A protease cleft poses a chemical problem for a binder: it is shaped to hold an extended peptide, so its polar backbone groups, greasy patches and charged rim must all be accommodated together. The target here was cathepsin L from Schistosoma japonicum, and the binder was a 74-residue miniprotein. All structures and binding outcomes below were computed, and none was measured.

Target: MFPKVFGNSPLWNDDGNELELTNKPVPSKWDWRDHGAVTAVKNQGMCGSCWAFSATGAIEGQLRRKHKKLISLSEQQLVDCSTPYGNYGCEGGYMDHAFNYLESHYIESENDYKYLGYDANCHYRKSKGVVKVKKFVDLPSKDEKTLQKAVYQYGPISVGIVALDSLIMYKSGVFESNDCKYGDINHGVLVVGYGNEHGKDYWLIKNSWGDLWGSKGYFKLRRNKHNMCGVASNASFPLLL

Starting binder: MKYEEVFKGKTIKEVIEELRKLAEEGQEEVIEFFLEFRRKFSGKRPFNFPALPESLEEFIKKLERLRKKGYEFE

Predicted starting complex, target first:
Amino acid sequence: MFPKVFGNSPLWNDDGNELELTNKPVPSKWDWRDHGAVTAVKNQGMCGSCWAFSATGAIEGQLRRKHKKLISLSEQQLVDCSTPYGNYGCEGGYMDHAFNYLESHYIESENDYKYLGYDANCHYRKSKGVVKVKKFVDLPSKDEKTLQKAVYQYGPISVGIVALDSLIMYKSGVFESNDCKYGDINHGVLVVGYGNEHGKDYWLIKNSWGDLWGSKGYFKLRRNKHNMCGVASNASFPLLL
Amino acid sequence: MKYEEVFKGKTIKEVIEELRKLAEEGQEEVIEFFLEFRRKFSGKRPFNFPALPESLEEFIKKLERLRKKGYEFE
Repeated sequence: MFPKVFGNSPLWNDDGNELELTNKPVPSKWDWRDHGAVTAVKNQGMCGSCWAFSATGAIEGQLRRKHKKLISLSEQQLVDCSTPYGNYGCEGGYMDHAFNYLESHYIESENDYKYLGYDANCHYRKSKGVVKVKKFVDLPSKDEKTLQKAVYQYGPISVGIVALDSLIMYKSGVFESNDCKYGDINHGVLVVGYGNEHGKDYWLIKNSWGDLWGSKGYFKLRRNKHNMCGVASNASFPLLL
Repeated sequence: MKYEEVFKGKTIKEVIEELRKLAEEGQEEVIEFFLEFRRKFSGKRPFNFPALPESLEEFIKKLERLRKKGYEFE
């Protein structure tokens, strides 16, 4: 059975194998930071814009994969300008709605459209645009094996998680909690890799809470343990033009 | 316990006023106030989790922005 696809076209059936995932083993450990595909850790502040940071992180990774460039991209543009696409600025949004907005608009660099950390008027300038999204892929819900293959083959991937209060206090190690089953997915982040630490499989995740939080702005989330904190429930990534 | 008292039965405006008084008295820790705010203002909004504020002033500024937009605690 093929995964459900949102956006412009089905991914599993075009030419029978377009964007196919390998049936061969993937590496047991992978880190897109080693491949120049991840920008520095950012800080969203008190703006509820995690969805925008997750979206720009995925696009930044694809920019490296497709065009061999690493450019920090504007979350503020997404905050200010994607409300017609079902986002709510500093009060929340969806990575997929950000990708949908970018199918018809270029995203500007962080330098050209700077982050404010609060809602402002849209001042998008097409002439400053870096890249557009061609389409985006939603991965099969709760399928961590497919997510692992996709991270390896296609780059950093936007995901949603149940962010617990205990995550705020995270410092190191592989995070897991049974309390995630009582929460709602509420936080957009970026899977940049995966591995195993002391016998525990993990997802390597870039957060947007600054580089003093967690492990230099990153955390490891338990992988292959019942879709921990919903990590594989809302996974998606863009493909660029 | 006193963190819950700051929020209990209060509007955003009233919480702002209480936090300003505490700031004048030298309160610098924000974590427990942020956690109480999350309990009372998490909502069922899409992906919206903010970063921990770096200061009580930053936290108050966020509350002021929410109040100006007409939001209130759940």

A binder loop lay along the cleft, flanked by the binder's third and fourth helices. Each variant was made from the template, the best design up to that point, and compared with it.

The first variant paired F47L with A51I, and their predicted effect was to weaken binding greatly. In the template, F47 lay against target G93, Y94, M95 and I185, while A51 touched target G45 and W209. The variant could not be placed reliably, so neither the lost ring nor the added bulk could be singled out.

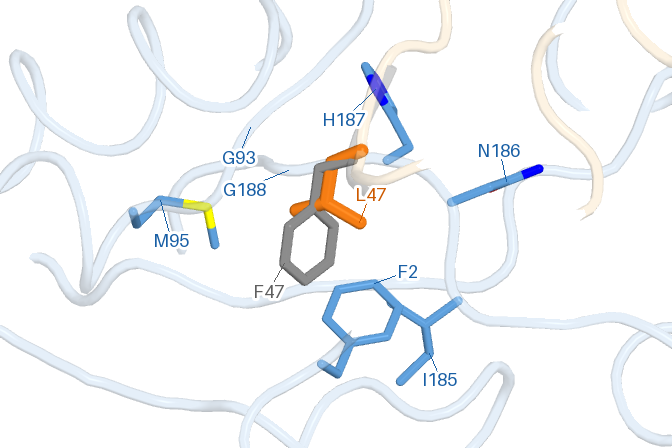
F47L near target G93, M95 and I185, with the old side chain gray, the new one orange and target residues blue. Only one of the repeated predictions is pictured each time, with dashes for its possible hydrogen bonds; the description keeps to bonds found in a majority of the models.

The predicted affinity conferred by N48S with F49S exceeded the template's. Both loop positions kept their backbone hydrogen bonds to target N186. S49 gave up the ring's contacts with target A163, I168 and W209 but added a hydrogen bond to the N186 backbone, while binder R38 reached target A163 and I168. A small polar side chain may have suited this spot, though the changes were not separated. Both entered the template.

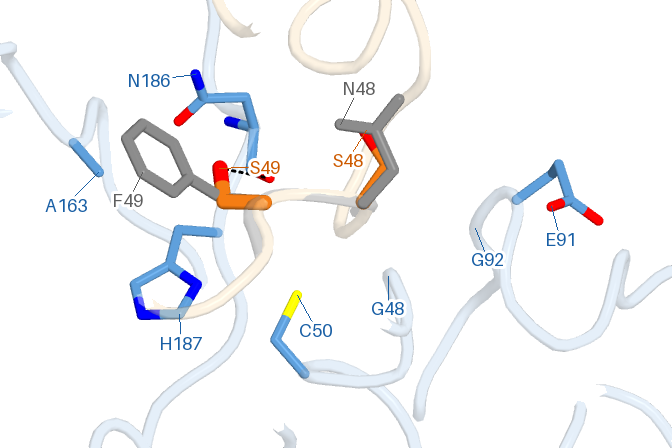
N48S and F49S near target A163, N186 and H187.

For F47I, the predicted verdict was unfavorable. Isoleucine still touched target M95 and I185 but lost W51, Y94, G160 and N234. A short, branched side chain probably filled this pocket less well than a flat ring.

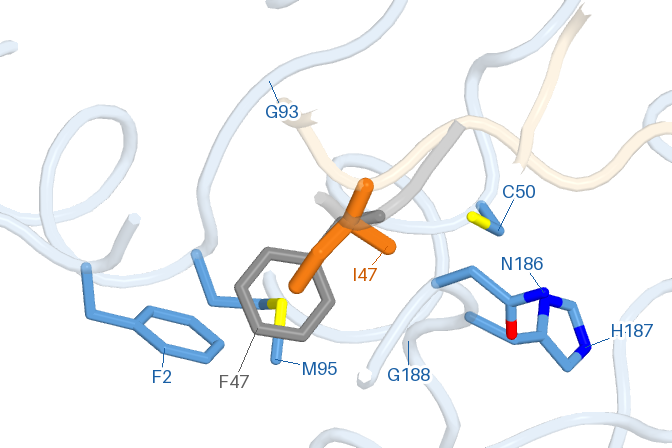
F47I near target C50, G93 and M95.

In the K69E variant, modelled binding was weaker than in the template. K69, on the fourth helix, had formed salt bridges with target E91 and D119. Glutamate put a negative charge beside both acids, and binder K62 also lost its bridge to E91, suggesting that repulsion disturbed this edge.

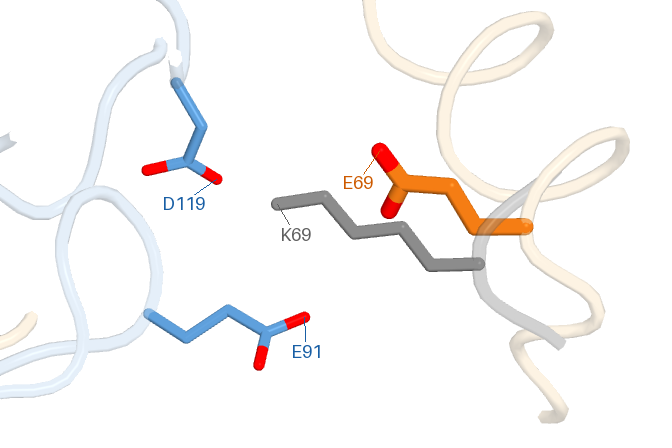
K69E beside target E91 and D119.

What L35A and F37Y together did to predicted binding was weaken it sharply. On the third helix, L35 had rested against target D165, which alanine scarcely reached, whereas position 37 touched target M46 with either ring. Lost packing was a plausible cause, but the new hydroxyl could not be excluded.

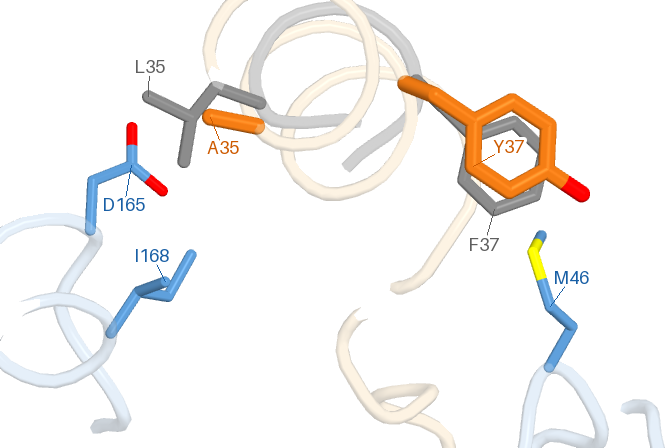
L35A and F37Y with target M46, D165 and I168.

With L52P, the computed affinity surpassed the template's. This loop leucine had made no lasting contact, but proline settled against target I168 and W209, although binder P50 lost a backbone hydrogen bond to W209. Proline offers a compact nonpolar surface and restricts the backbone, and either property could have helped. The template now carried P52.

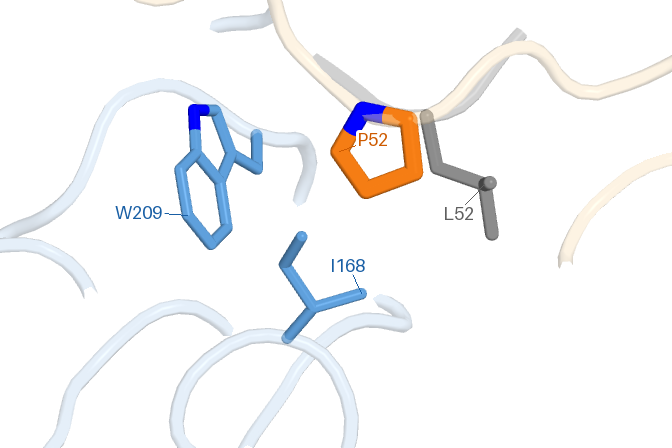
L52P beside target I168 and W209.

Looking at I31L, the predicted verdict was neutral. Isoleucine had only grazed target I168 and M169, and leucine made firmer contact with M169. That peripheral contact apparently counted for little, and I31 stayed.

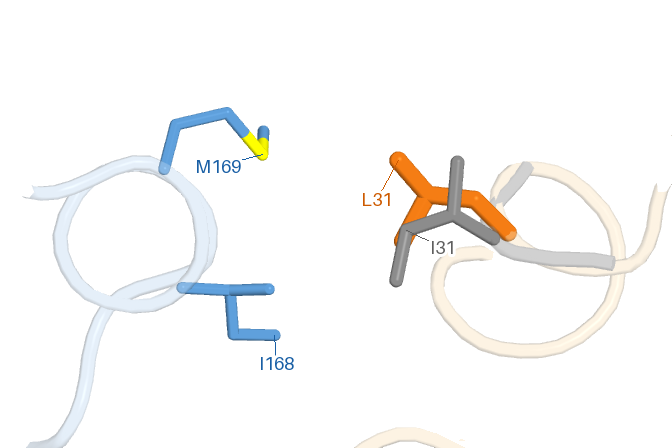
I31L near target I168 and M169.

In the F47K variant, binding was predicted to be far weaker than in the template. No dependable binding arrangement emerged. Lysine would have brought a charge into the largely nonpolar pocket lined by target W51, M95 and I185, where shedding its water would probably be costly.

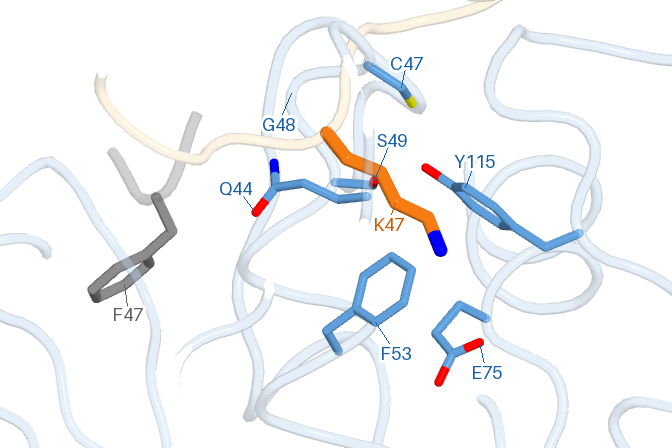
F47K laid onto the template's pose, with target Q44, C47, G48 and F53.

The modelled effect of F47Y was to leave binding as it was. Tyrosine kept nearly all of phenylalanine's packing and added a hydrogen bond to target N234. The ring seemed to be what mattered, with the new bond perhaps only repaying the cost of burying a hydroxyl. F47 was retained.

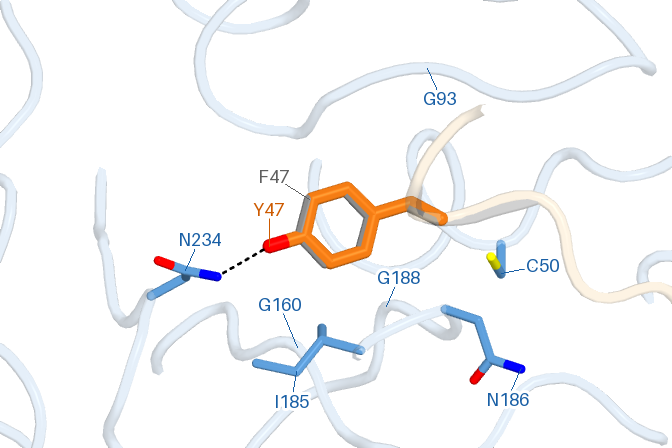
F47Y near target G160, I185 and N234.

The affinity predicted for P53K trailed the template's by a wide margin. P53 had rested on target M46, and the lysine variant had no trustworthy pose. Removing proline may have cost both this contact and the loop's shape.

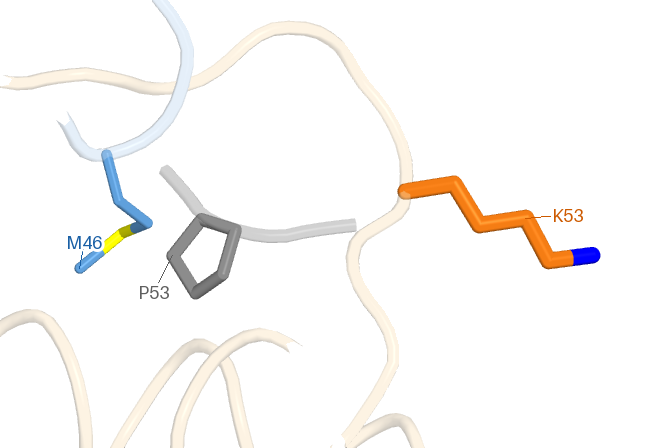
P53K laid onto the template's pose, beside target M46.

For P46A, the computed verdict was neutral. Proline had touched target Y94, and alanine touched G92 and G93 as well. This loop position apparently did not need proline's rigidity, but with no gain the template kept it.

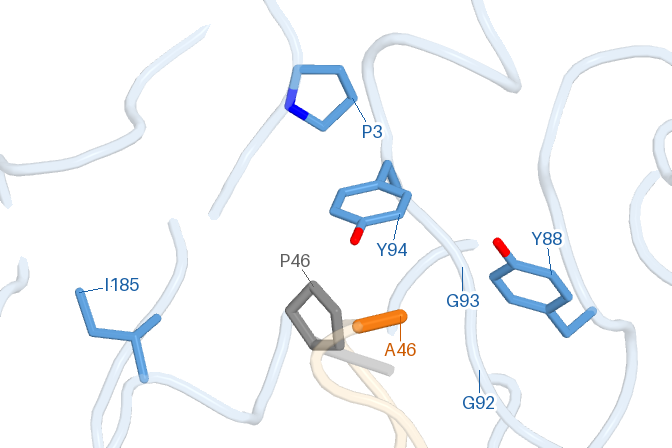
P46A near target G92, G93 and Y94.

In the A51Q variant, modelled binding was about as strong as in the template. Glutamine kept the backbone hydrogen bond to target G45 and added bonds to N43 and the backbones of Q44, G45 and W209. Such bonds replace those made with water, which may explain why they brought no advantage. A51 remained.

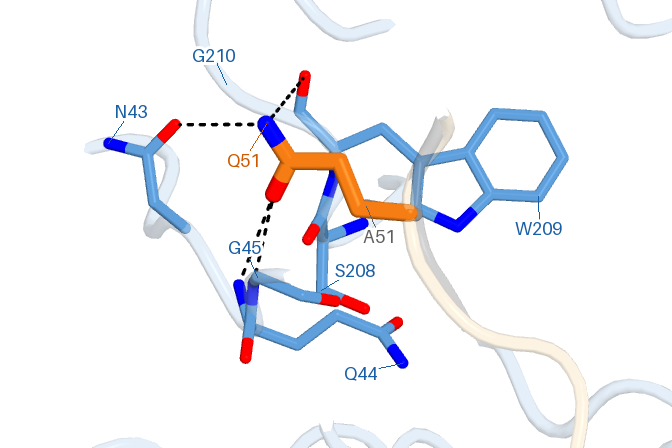
A51Q among target N43, Q44, G45 and W209.

What R45L did to predicted binding was strengthen it. Arginine had touched only target Y88, whereas leucine also covered G92, G93 and Y94, and neighboring binder K44 gained contact with Y88 and a backbone hydrogen bond to E91. Glycines and tyrosines present a shallow surface that a nonpolar side chain could plausibly cover better. L45 joined the template.

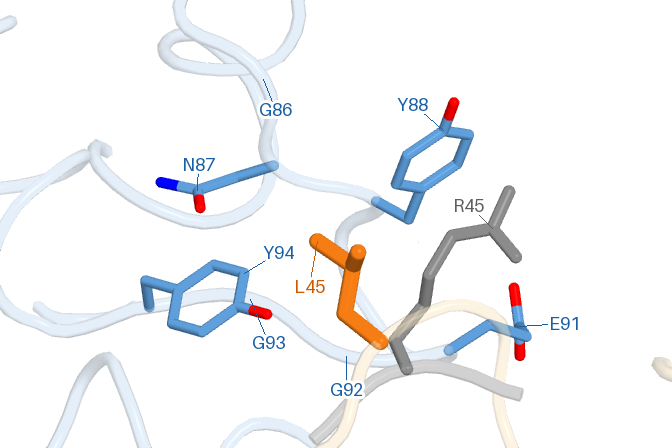
R45L beside target Y88, G92, G93 and Y94.

The affinity expected from Y71D fell far below the template's. Y71, in the loop after the fourth helix, had leaned on target E91. Aspartate held no stable contact, and binder K44 lost its hold on Y88 and E91. Removing the ring and adding negative charge near an acid could both have contributed.

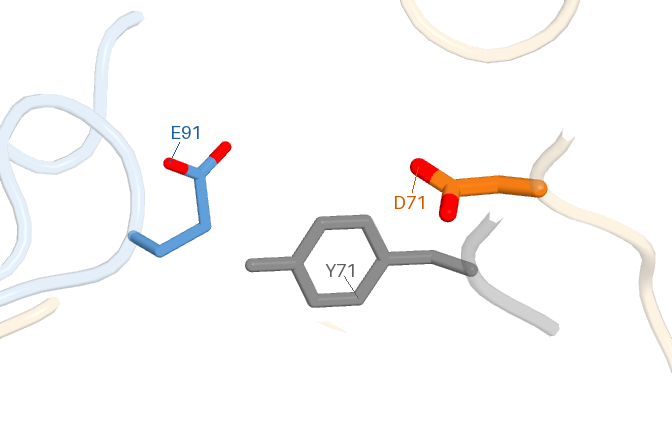
Y71D near target E91.

Looking at L45H with S49I, the predicted verdict was unfavorable. Histidine touched target Y88, E91 and G92 but no longer G93 or Y94. Isoleucine gained contact with target A163 but lost serine's hydrogen bonds to N186. Either loss could have been responsible.

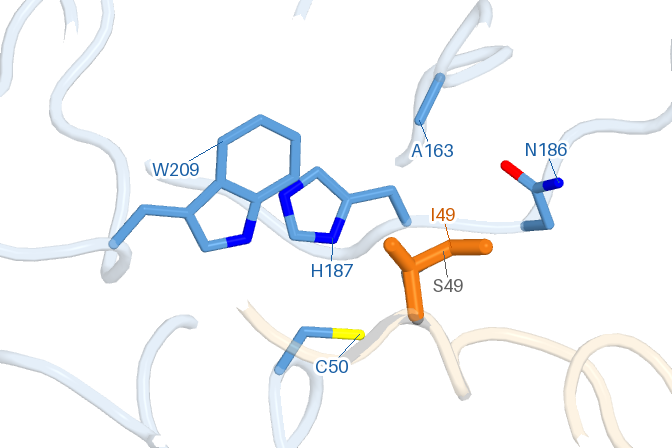
S49I near target A163, N186 and H187.

The best design overall therefore carried R45L, N48S, F49S and L52P. It was predicted to bind far better than the start, with a confidently modelled interface.

Final binder: MKYEEVFKGKTIKEVIEELRKLAEEGQEEVIEFFLEFRRKFSGKLPFSSPAPPESLEEFIKKLERLRKKGYEFE

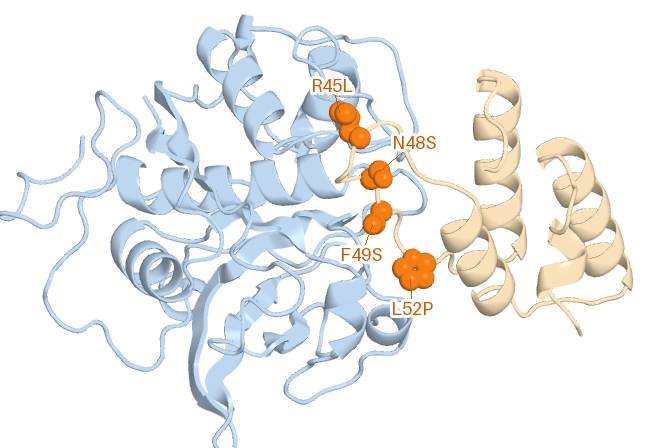
The final complex, with the target pale blue, the binder pale orange and the side chains that differ from the start as orange spheres.

For this target, the predictions favored a binder loop whose backbone hydrogen-bonded to target Q44, G45, E91, G93 and N186. Along that loop they favored leucine at 45 over the glycine and tyrosine surface, phenylalanine or tyrosine at 47 in the pocket by target M95 and I185, and serines at 48 and 49, although those two were only introduced together. Prolines were preferred at 52, against target I168 and W209, and at 53, against target M46.

Outside the loop, the favored design kept L35 and R38 against target D165, and K62, K69 and Y71 around target E91. Binder positions 31, 46 and 51 tolerated the alternatives tried singly, without benefit from their extra contacts. The predictions argued against giving up the ring at 47, putting lysine at 53, or placing acidic side chains near target E91 and D119.